# Designing a minibinder for a NUDIX hydrolase

The site on this NUDIX hydrolase from Gammaproteobacteria poses a mixed chemical problem: glutamates, an arginine and nonpolar side chains lie close together on a helix and its neighbouring loops. Covering such a surface means displacing water from charged and uncharged groups alike.

Target sequence: MKFCSQCGNKVTLKIPDGDNRPRYVCQVCSFIHYQNPNVVVGTLPIFVEKSGVLKVLLCLRDIEPRLGYWTLPAGFLENNETSLEGALRETVEESCANISNLSLYRVFNVAHTNQIHMFFRADMLDDQFSTTSESSDVRLFGFDEIPWSRLAFPTVHKALKDFIEDLKKGHFPVEMSDIDESYWRRM

Starting binder, 86 residues: MSERRIIRSFLRTLLPIAFQAQRRGADPDEIRAIVRGLARDARRGLAPLIERAEEFIRYLEERGRTDLAERATEALEEAREAAARQ

Backbone model:
């Protein structure tokens, strides 16, 4: 950050009175700019075929980062929406999928990128979906067909692995865990 | 601004309005149908999305959700203005 959003003058890093951390402070109007982590919200959309086979909806990225890799539908939480509403919005925007019954599934702390990722389980009411400007492809994958080496993010990889294990156990507890830079080495 | 970008921006504005209506007590089944229709018509093009958005605005007005209807109307006007500049 180089300039104050309030008046356009330069900001400097300093510790404001009554604080214990550097903040960007305007040299002219004294406004204090706080910079906080972002929240990424998304869904794990599940379709149940007539045969009983479960499939998950994945989107092929058509934008950076990780262009050409598969991900769960997700994006940044916006002001004036709940985390559940944001996850639903991102899923509709990226896939046009018809989902319901969202419930929190995973919270990932991604401290090295200053992010929290929240994924909600979701039921697909039908098998209708389509591509959008953010995704070059949208597909249903059986869990034996997931392109593990072509998943865009560690959080997506972890959420899908966890879901497979929880499916075997027959219950889906909400869990929080940490994802760090070494995730791929442990895989 | 390309038509695809206009559609994306417009849809991104309308969906939170629909979800806020649901949080304020609108019928969840009605909201799901509205959201689905907006998303499907956005795939067909800007003109179908505009028509669907007009229906959504009337839905909000008929149920007394005037502030949400005003926000959706502003988004519609912005989408029309952006399209006219193409």
């Amino acid at each position: 950050m180089k300039f104050c959003s309030q008046c356009g003058n330069k900001v400097t890093l300093k510790i404001p009175d009554g604080d214990n951390r550097p903040r960007y402070v305007c040299q002219v109007c004294s406004f204090i700019h706080y910079q906080n982590p972002n929240v990424v919200v998304g869904t794990l959309p599940i379709f149940v075929e007539k045969s009983g086979v479960l499939k998950v909806l994945l989107c092929l990225r058509d934008i950076e980062p990780r262009l050409g890799y598969w991900t769960l539908p997700a994006g940044f939480l916006e002001n004036n929406e709940t985390s559940l509403e944001g996850a639903l919005r991102e899923t509709v925007e990226e896939s046009c999928a018809n989902i319901s019954n969202l419930s929190l599934y995973r919270v990932f702390n991604v401290a090295h990128t200053n992010q929290i990722h929240m994924f909600f389980r979701a039921d697909m009411l039908d098998d209708q979906f389509s591509t959008t400007s953010e995704s070059s492809d949208v597909r249903l994958f059986g869990f034996d067909e997931i392109p593990w080496s072509r998943l865009a993010f560690p959080t997506v990889h972890k959420a899908l692995k966890d879901f497979i294990e929880d499916l075997k156990k027959g219950h889906f507890p909400v869990e929080m865990s940490d994802i760090d830079e070494s995730y791929w080495r442990r895989m | 601004m390309s038509e695809r970008r206009i559609i994306r921006s417009f849809l991104r504005t309308l969906l939170p309005i629909a979800f806020q209506a649901q949080r304020r007590g609108a019928d969840p089944d009605e909201i799901r149908a509205i959201v689905r229709g907006l998303a499907r018509d956005a795939r067909r093009g800007l003109a179908p999305l505009i028509e669907r958005a007009e229906e959504f605005i009337r839905y909000l007005e008929e149920r007394g959700r005037t502030d949400l209807a005003e926000r959706a109307t502003e988004a519609l006007e912005e989408a029309r203005e952006a399209a006219a500049r193409q």

All structures and binding outcomes here are computed predictions, not measurements.

In the starting model, the binder's first helix lies against target Glu85, Arg89, Val92 and Glu93, while its second reaches target Cys96, Asn98 and Leu125. Each step changes the current lead, meaning the best design so far.

## Step 1: P16R

Does P16R cost us anything in binding to the target?

Result: No, it brings a large predicted gain and becomes the current lead.

Pro16, in the binder's first helix, only rests against target Arg89. Arginine keeps that contact despite the like charge, adds salt bridges to target Glu78 and Glu81, and hydrogen-bonds to the backbone of target Asn79. Pairing with this acidic loop probably helps. Removing proline may also steady the helix, and the binder shifts, so the gain could have several sources.

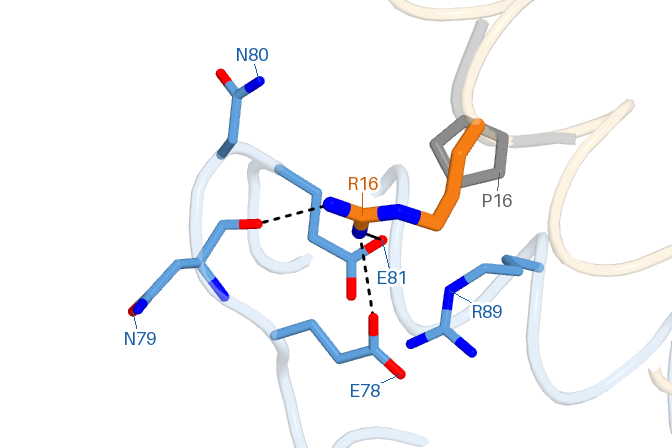
P16R beside target Glu78, Asn79, Glu81 and Arg89, with the old side chain gray, the new one orange and target residues blue. Dashes in these pictures mark polar contacts in a single prediction; the text follows the consensus of the predictions, so the two can differ.

## Step 2: R5E/D41E

Is R5E/D41E affinity-enhancing, affinity-reducing or affinity-neutral?

Result: Affinity-reducing in the model, so the lead stays.

Binder position 5 loses its contact with target Ser133, while position 41, in the second helix, has no lasting contact before or after. The binder moves, and its Arg8 separates from target Glu93. Added negative charge may suit this acidic site poorly, but neither change is tested alone.

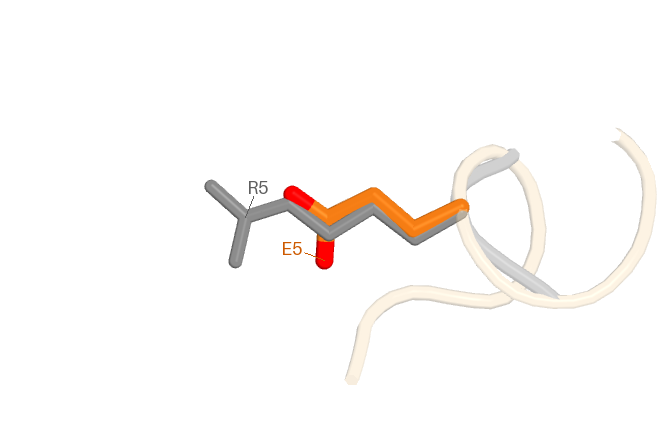
R5E, with the old binder laid onto the new pose and no target residue near enough to draw.

## Step 3: R12Q/R43T

Can R12Q/R43T out-bind the current lead?

Result: No, it is predicted to fall far short.

Binder Arg12 forms salt bridges with target Glu78, Glu90 and Glu93. Neutral glutamine keeps only a hydrogen bond to the first and contact with the last. On the second helix, Arg43 lies along target Gln128 to Ser130 and hydrogen-bonds to the backbone of target Cys96, whereas the shorter threonine hardly reaches the surface. Either loss could contribute.

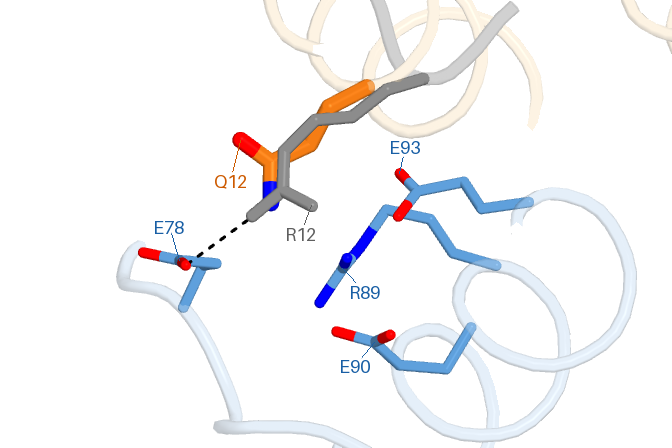
R12Q with target Glu78, Arg89, Glu90 and Glu93.

## Step 4: R32N

Is any binding lost with R32N?

Result: No, predicted binding holds about level, and the lead keeps Arg32.

Neither side chain at this second-helix position touches the target consistently, which probably explains the tolerance.

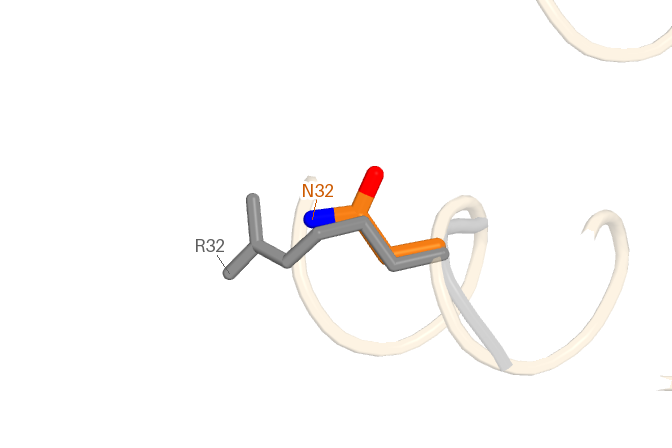
R32N, with no target residue close enough to show.

## Step 5: Q20R

Does Q20R enhance affinity, reduce it or leave it unchanged?

Result: It sharply reduces predicted affinity and is set aside.

Binder Gln20 only grazes target Asn80, whereas arginine hydrogen-bonds to that residue's backbone. Elsewhere, binder Arg5 leaves target Ser133 and binder Arg8 leaves target Glu93, though other contacts form. These exchanges do not clearly explain so large a drop.

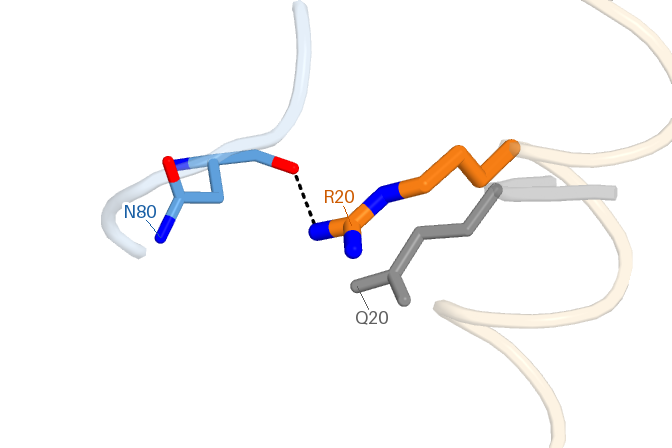
Q20R beside target Asn80.

## Step 6: L11K

Can the L11K variant bind more tightly than the lead?

Result: No, its computed binding is far weaker.

Leu11, in the binder's first helix, sits against target Val92. Lysine instead contacts target Glu93 and hydrogen-bonds to its backbone, without forming a salt bridge. It seems a poor trade to give up a nonpolar contact for a charge that remains unpaired.

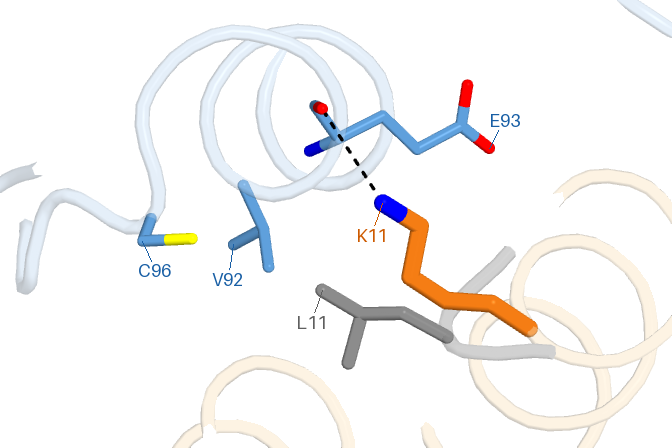
L11K with target Val92, Glu93 and Cys96.

## Step 7: R16K

Does R16K carry a binding cost?

Result: No, modelled binding is about the same, and the lead retains Arg16.

Lysine preserves the salt bridge to target Glu78 and the contact with target Arg89, but drops the links to target Glu81 and Asn79. A positive side chain that reaches Glu78 appears sufficient here.

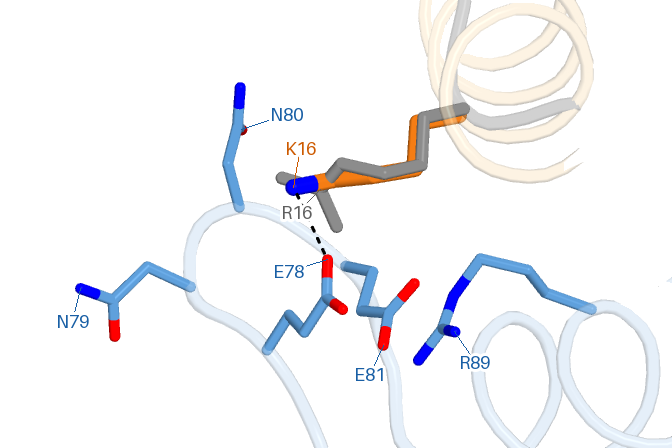
R16K beside target Glu78, Asn79, Glu81 and Arg89.

## Step 8: R4D/R8S

How would you categorise R4D/R8S: affinity-enhancing, reducing or neutral?

Result: Affinity-reducing, by prediction, so neither change is kept.

Binder Arg4 and Arg8 both touch target Thr132, and Arg8 pairs with target Glu93 and Glu134. Aspartate makes no lasting contact, and serine merely brushes target Ser133. The start of the first helix loses both reach and positive charge, though the two changes cannot be weighed separately.

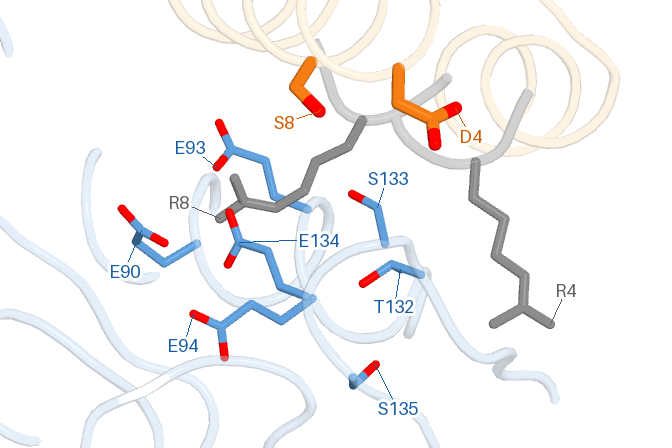
R4D/R8S with target Glu93, Thr132, Ser133 and Glu134.

## Step 9: F19V

Can F19V beat the current lead?

Result: No, predicted binding is much poorer.

Binder Phe19 lies against Glu85, Leu88 and Arg89 on the target helix. With valine, the model finds no reliable placement for the binder. The broad ring probably covers the leucine and the hydrocarbon stems of the charged residues in a way that a small, branched side chain cannot.

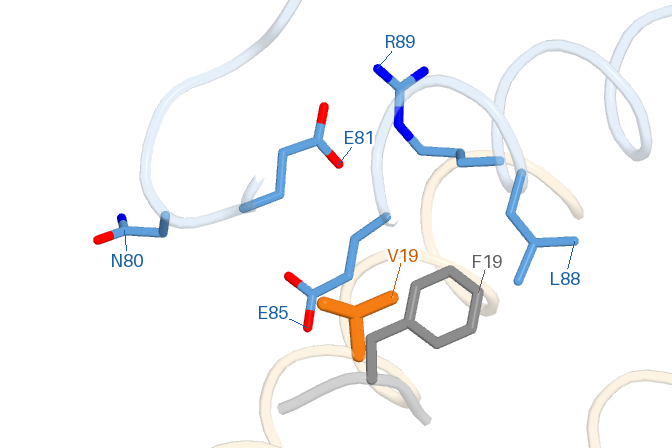
F19V with target Glu85, Leu88 and Arg89.

## Step 10: R23Q/R43Y

Does R23Q/R43Y cost any binding?

Result: Yes, the predicted loss is large.

In the lead, binder Arg23 pairs with target Glu85 and hydrogen-bonds to the backbone of target Asn80, while binder Arg43 bonds to the backbone of target Cys96. Both replacements remove a positive charge. The variant's binding position is uncertain, and neither change can be singled out.

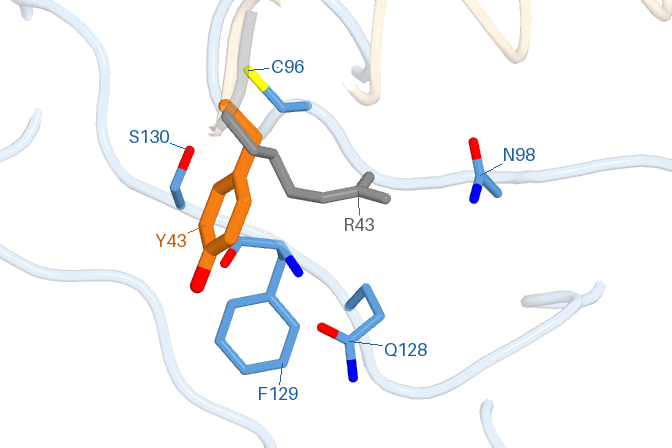
R43Y laid onto the earlier design's pose, with target Cys96, Gln128, Phe129 and Ser130.

## Step 11: L15E

Is L15E favorable, unfavorable or neutral for affinity?

Result: Strongly unfavorable in the model.

Binder Leu15, midway along the first helix, nestles against target Arg89 and Val92. The glutamate variant does not dock convincingly. Although it could in principle pair with that arginine, burying an acid near target Val92 and Glu93 probably costs more than pairing would return.

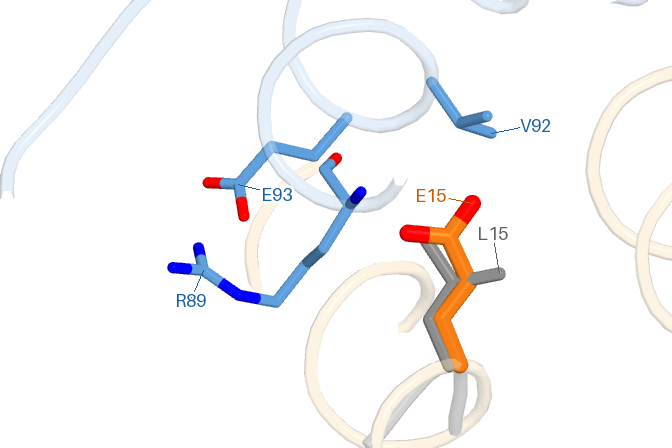
L15E laid onto the earlier design's pose, with target Arg89, Val92 and Glu93.

## Step 12: F19Y/R36K

Can F19Y/R36K out-bind the lead?

Result: No, it is expected to bind far less well.

Both changes are conservative, yet no dependable complex emerges. Tyrosine adds a hydroxyl that may fit badly where binder Phe19 meets the target helix. Lysine may also disturb the contact between binder Arg36 and target Leu125, so the cause remains open.

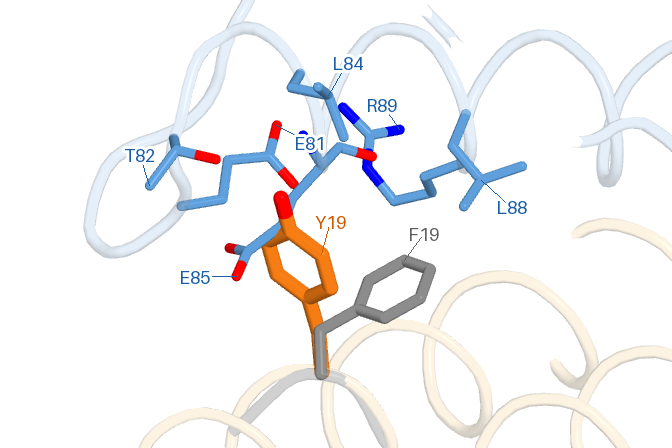
F19Y laid onto the earlier design's pose, with target Glu85, Leu88 and Arg89.

## Step 13: R12N

Do we give up any binding with R12N?

Result: Yes, predicted binding falls.

Asparagine hydrogen-bonds to target Glu93, but the salt bridges from binder position 12 to target Glu78, Glu90 and Glu93 disappear, and the binder shifts. This single change suggests that the acidic cluster needs a long, positive partner, even with target Arg89 nearby.

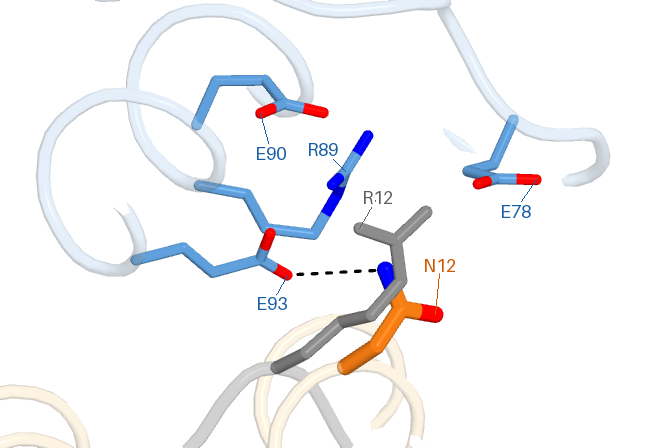
R12N with target Glu78, Arg89, Glu90 and Glu93.

## Step 14: R12Q/R36D

Does R12Q/R36D raise, lower or preserve affinity?

Result: It greatly lowers computed affinity.

The variant cannot be placed with confidence. Glutamine again removes the binder charge facing the acidic cluster, while aspartate puts an acid where binder Arg36 touched target Leu125, next to target Asp126. Lost attraction and new repulsion are both plausible.

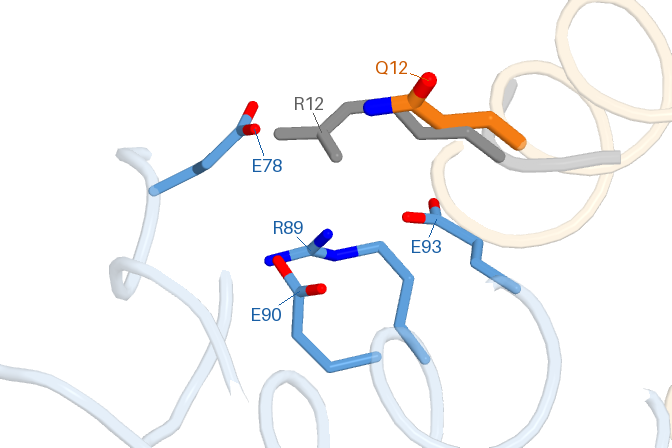
R12Q beside target Glu78, Arg89, Glu90 and Glu93.

## Step 15: A39D

Can A39D improve on the lead's binding?

Result: No, the prediction puts it far behind.

Ala39, in the binder's second helix, tucks against target Cys96. Aspartate leaves the model without a credible binding arrangement, probably because a larger, charged group is hard to accommodate in this close contact.

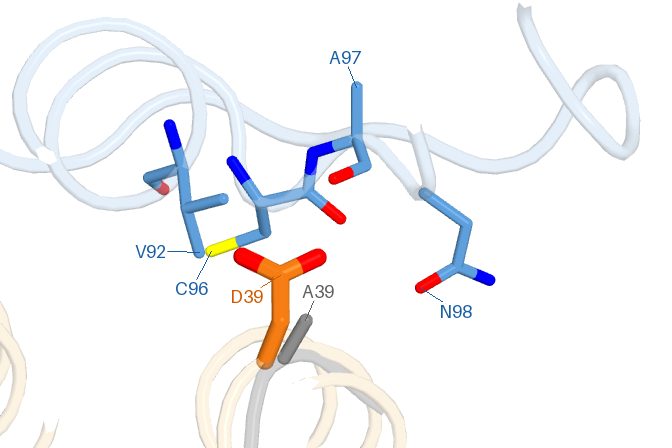
A39D laid onto the earlier design's pose, with target Val92, Cys96 and Asn98.

## Step 16: R16K/Q20R

Does R16K/Q20R cost us anything in binding?

Result: No, it gains predicted binding and becomes the current lead.

Binder Lys16 pairs with target Glu78, rests on target Arg89 and hydrogen-bonds to the backbone of target Asn79. Binder Arg20 bonds to the backbone of target Asn80.

Alone, R16K is about neutral and Q20R is strongly harmful, so the benefit depends on the combination. The positions lie one helical turn apart, and the slimmer lysine may let both side chains share the target loop more easily than two arginines can. The contacts alone do not establish this.

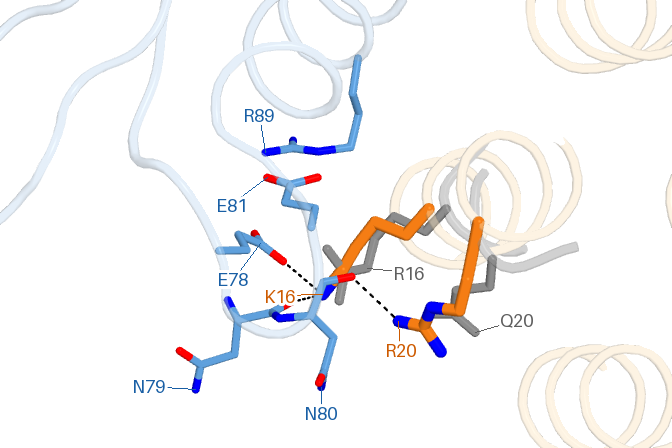
R16K/Q20R with target Glu78, Asn79, Asn80, Glu81 and Arg89.

## The resulting design

The best design comes from step 16 and differs from the start by P16K/Q20R. It is predicted to bind far better than the starting binder, with a confidently modelled interface.

Final sequence: MSERRIIRSFLRTLLKIAFRAQRRGADPDEIRAIVRGLARDARRGLAPLIERAEEFIRYLEERGRTDLAERATEALEEAREAAARQ

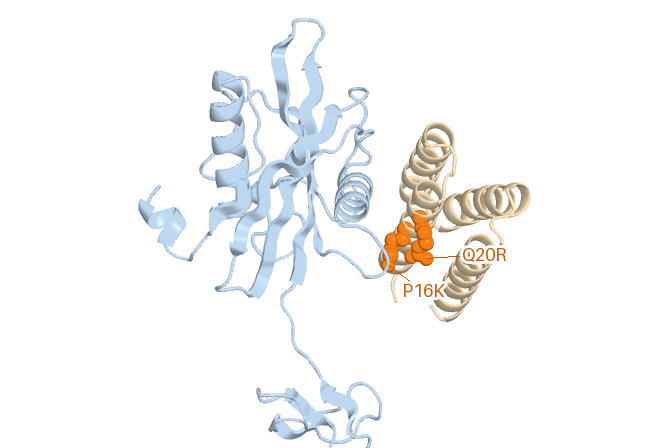
The final complex, with the target pale blue, the binder pale orange and the P16K/Q20R side chains as orange spheres.

## What this target wants from a binder

The predictions favor a nonpolar centre bordered by long, positive side chains. At the centre, binder Leu11, Leu15 and Phe19 suit the target helix around Leu88, Arg89 and Val92, while the binder's small Ala39 suits the space beside target Cys96.

Around this centre, binder Arg12 serves the glutamate cluster, and lysine or arginine at position 16 reaches target Glu78. Binder Arg20 is favored with Lys16 but not with Arg16. Binder Arg8, Arg23, Arg36 and Arg43 also look worth keeping, although the evidence comes only from paired changes. Position 32 tolerates asparagine.

The predictions argue against putting charge at binder positions 11, 15 or 39, shrinking Phe19, or making position 12 short and neutral. Neighbouring positions on a helix are best judged together, since their separate effects may not add up.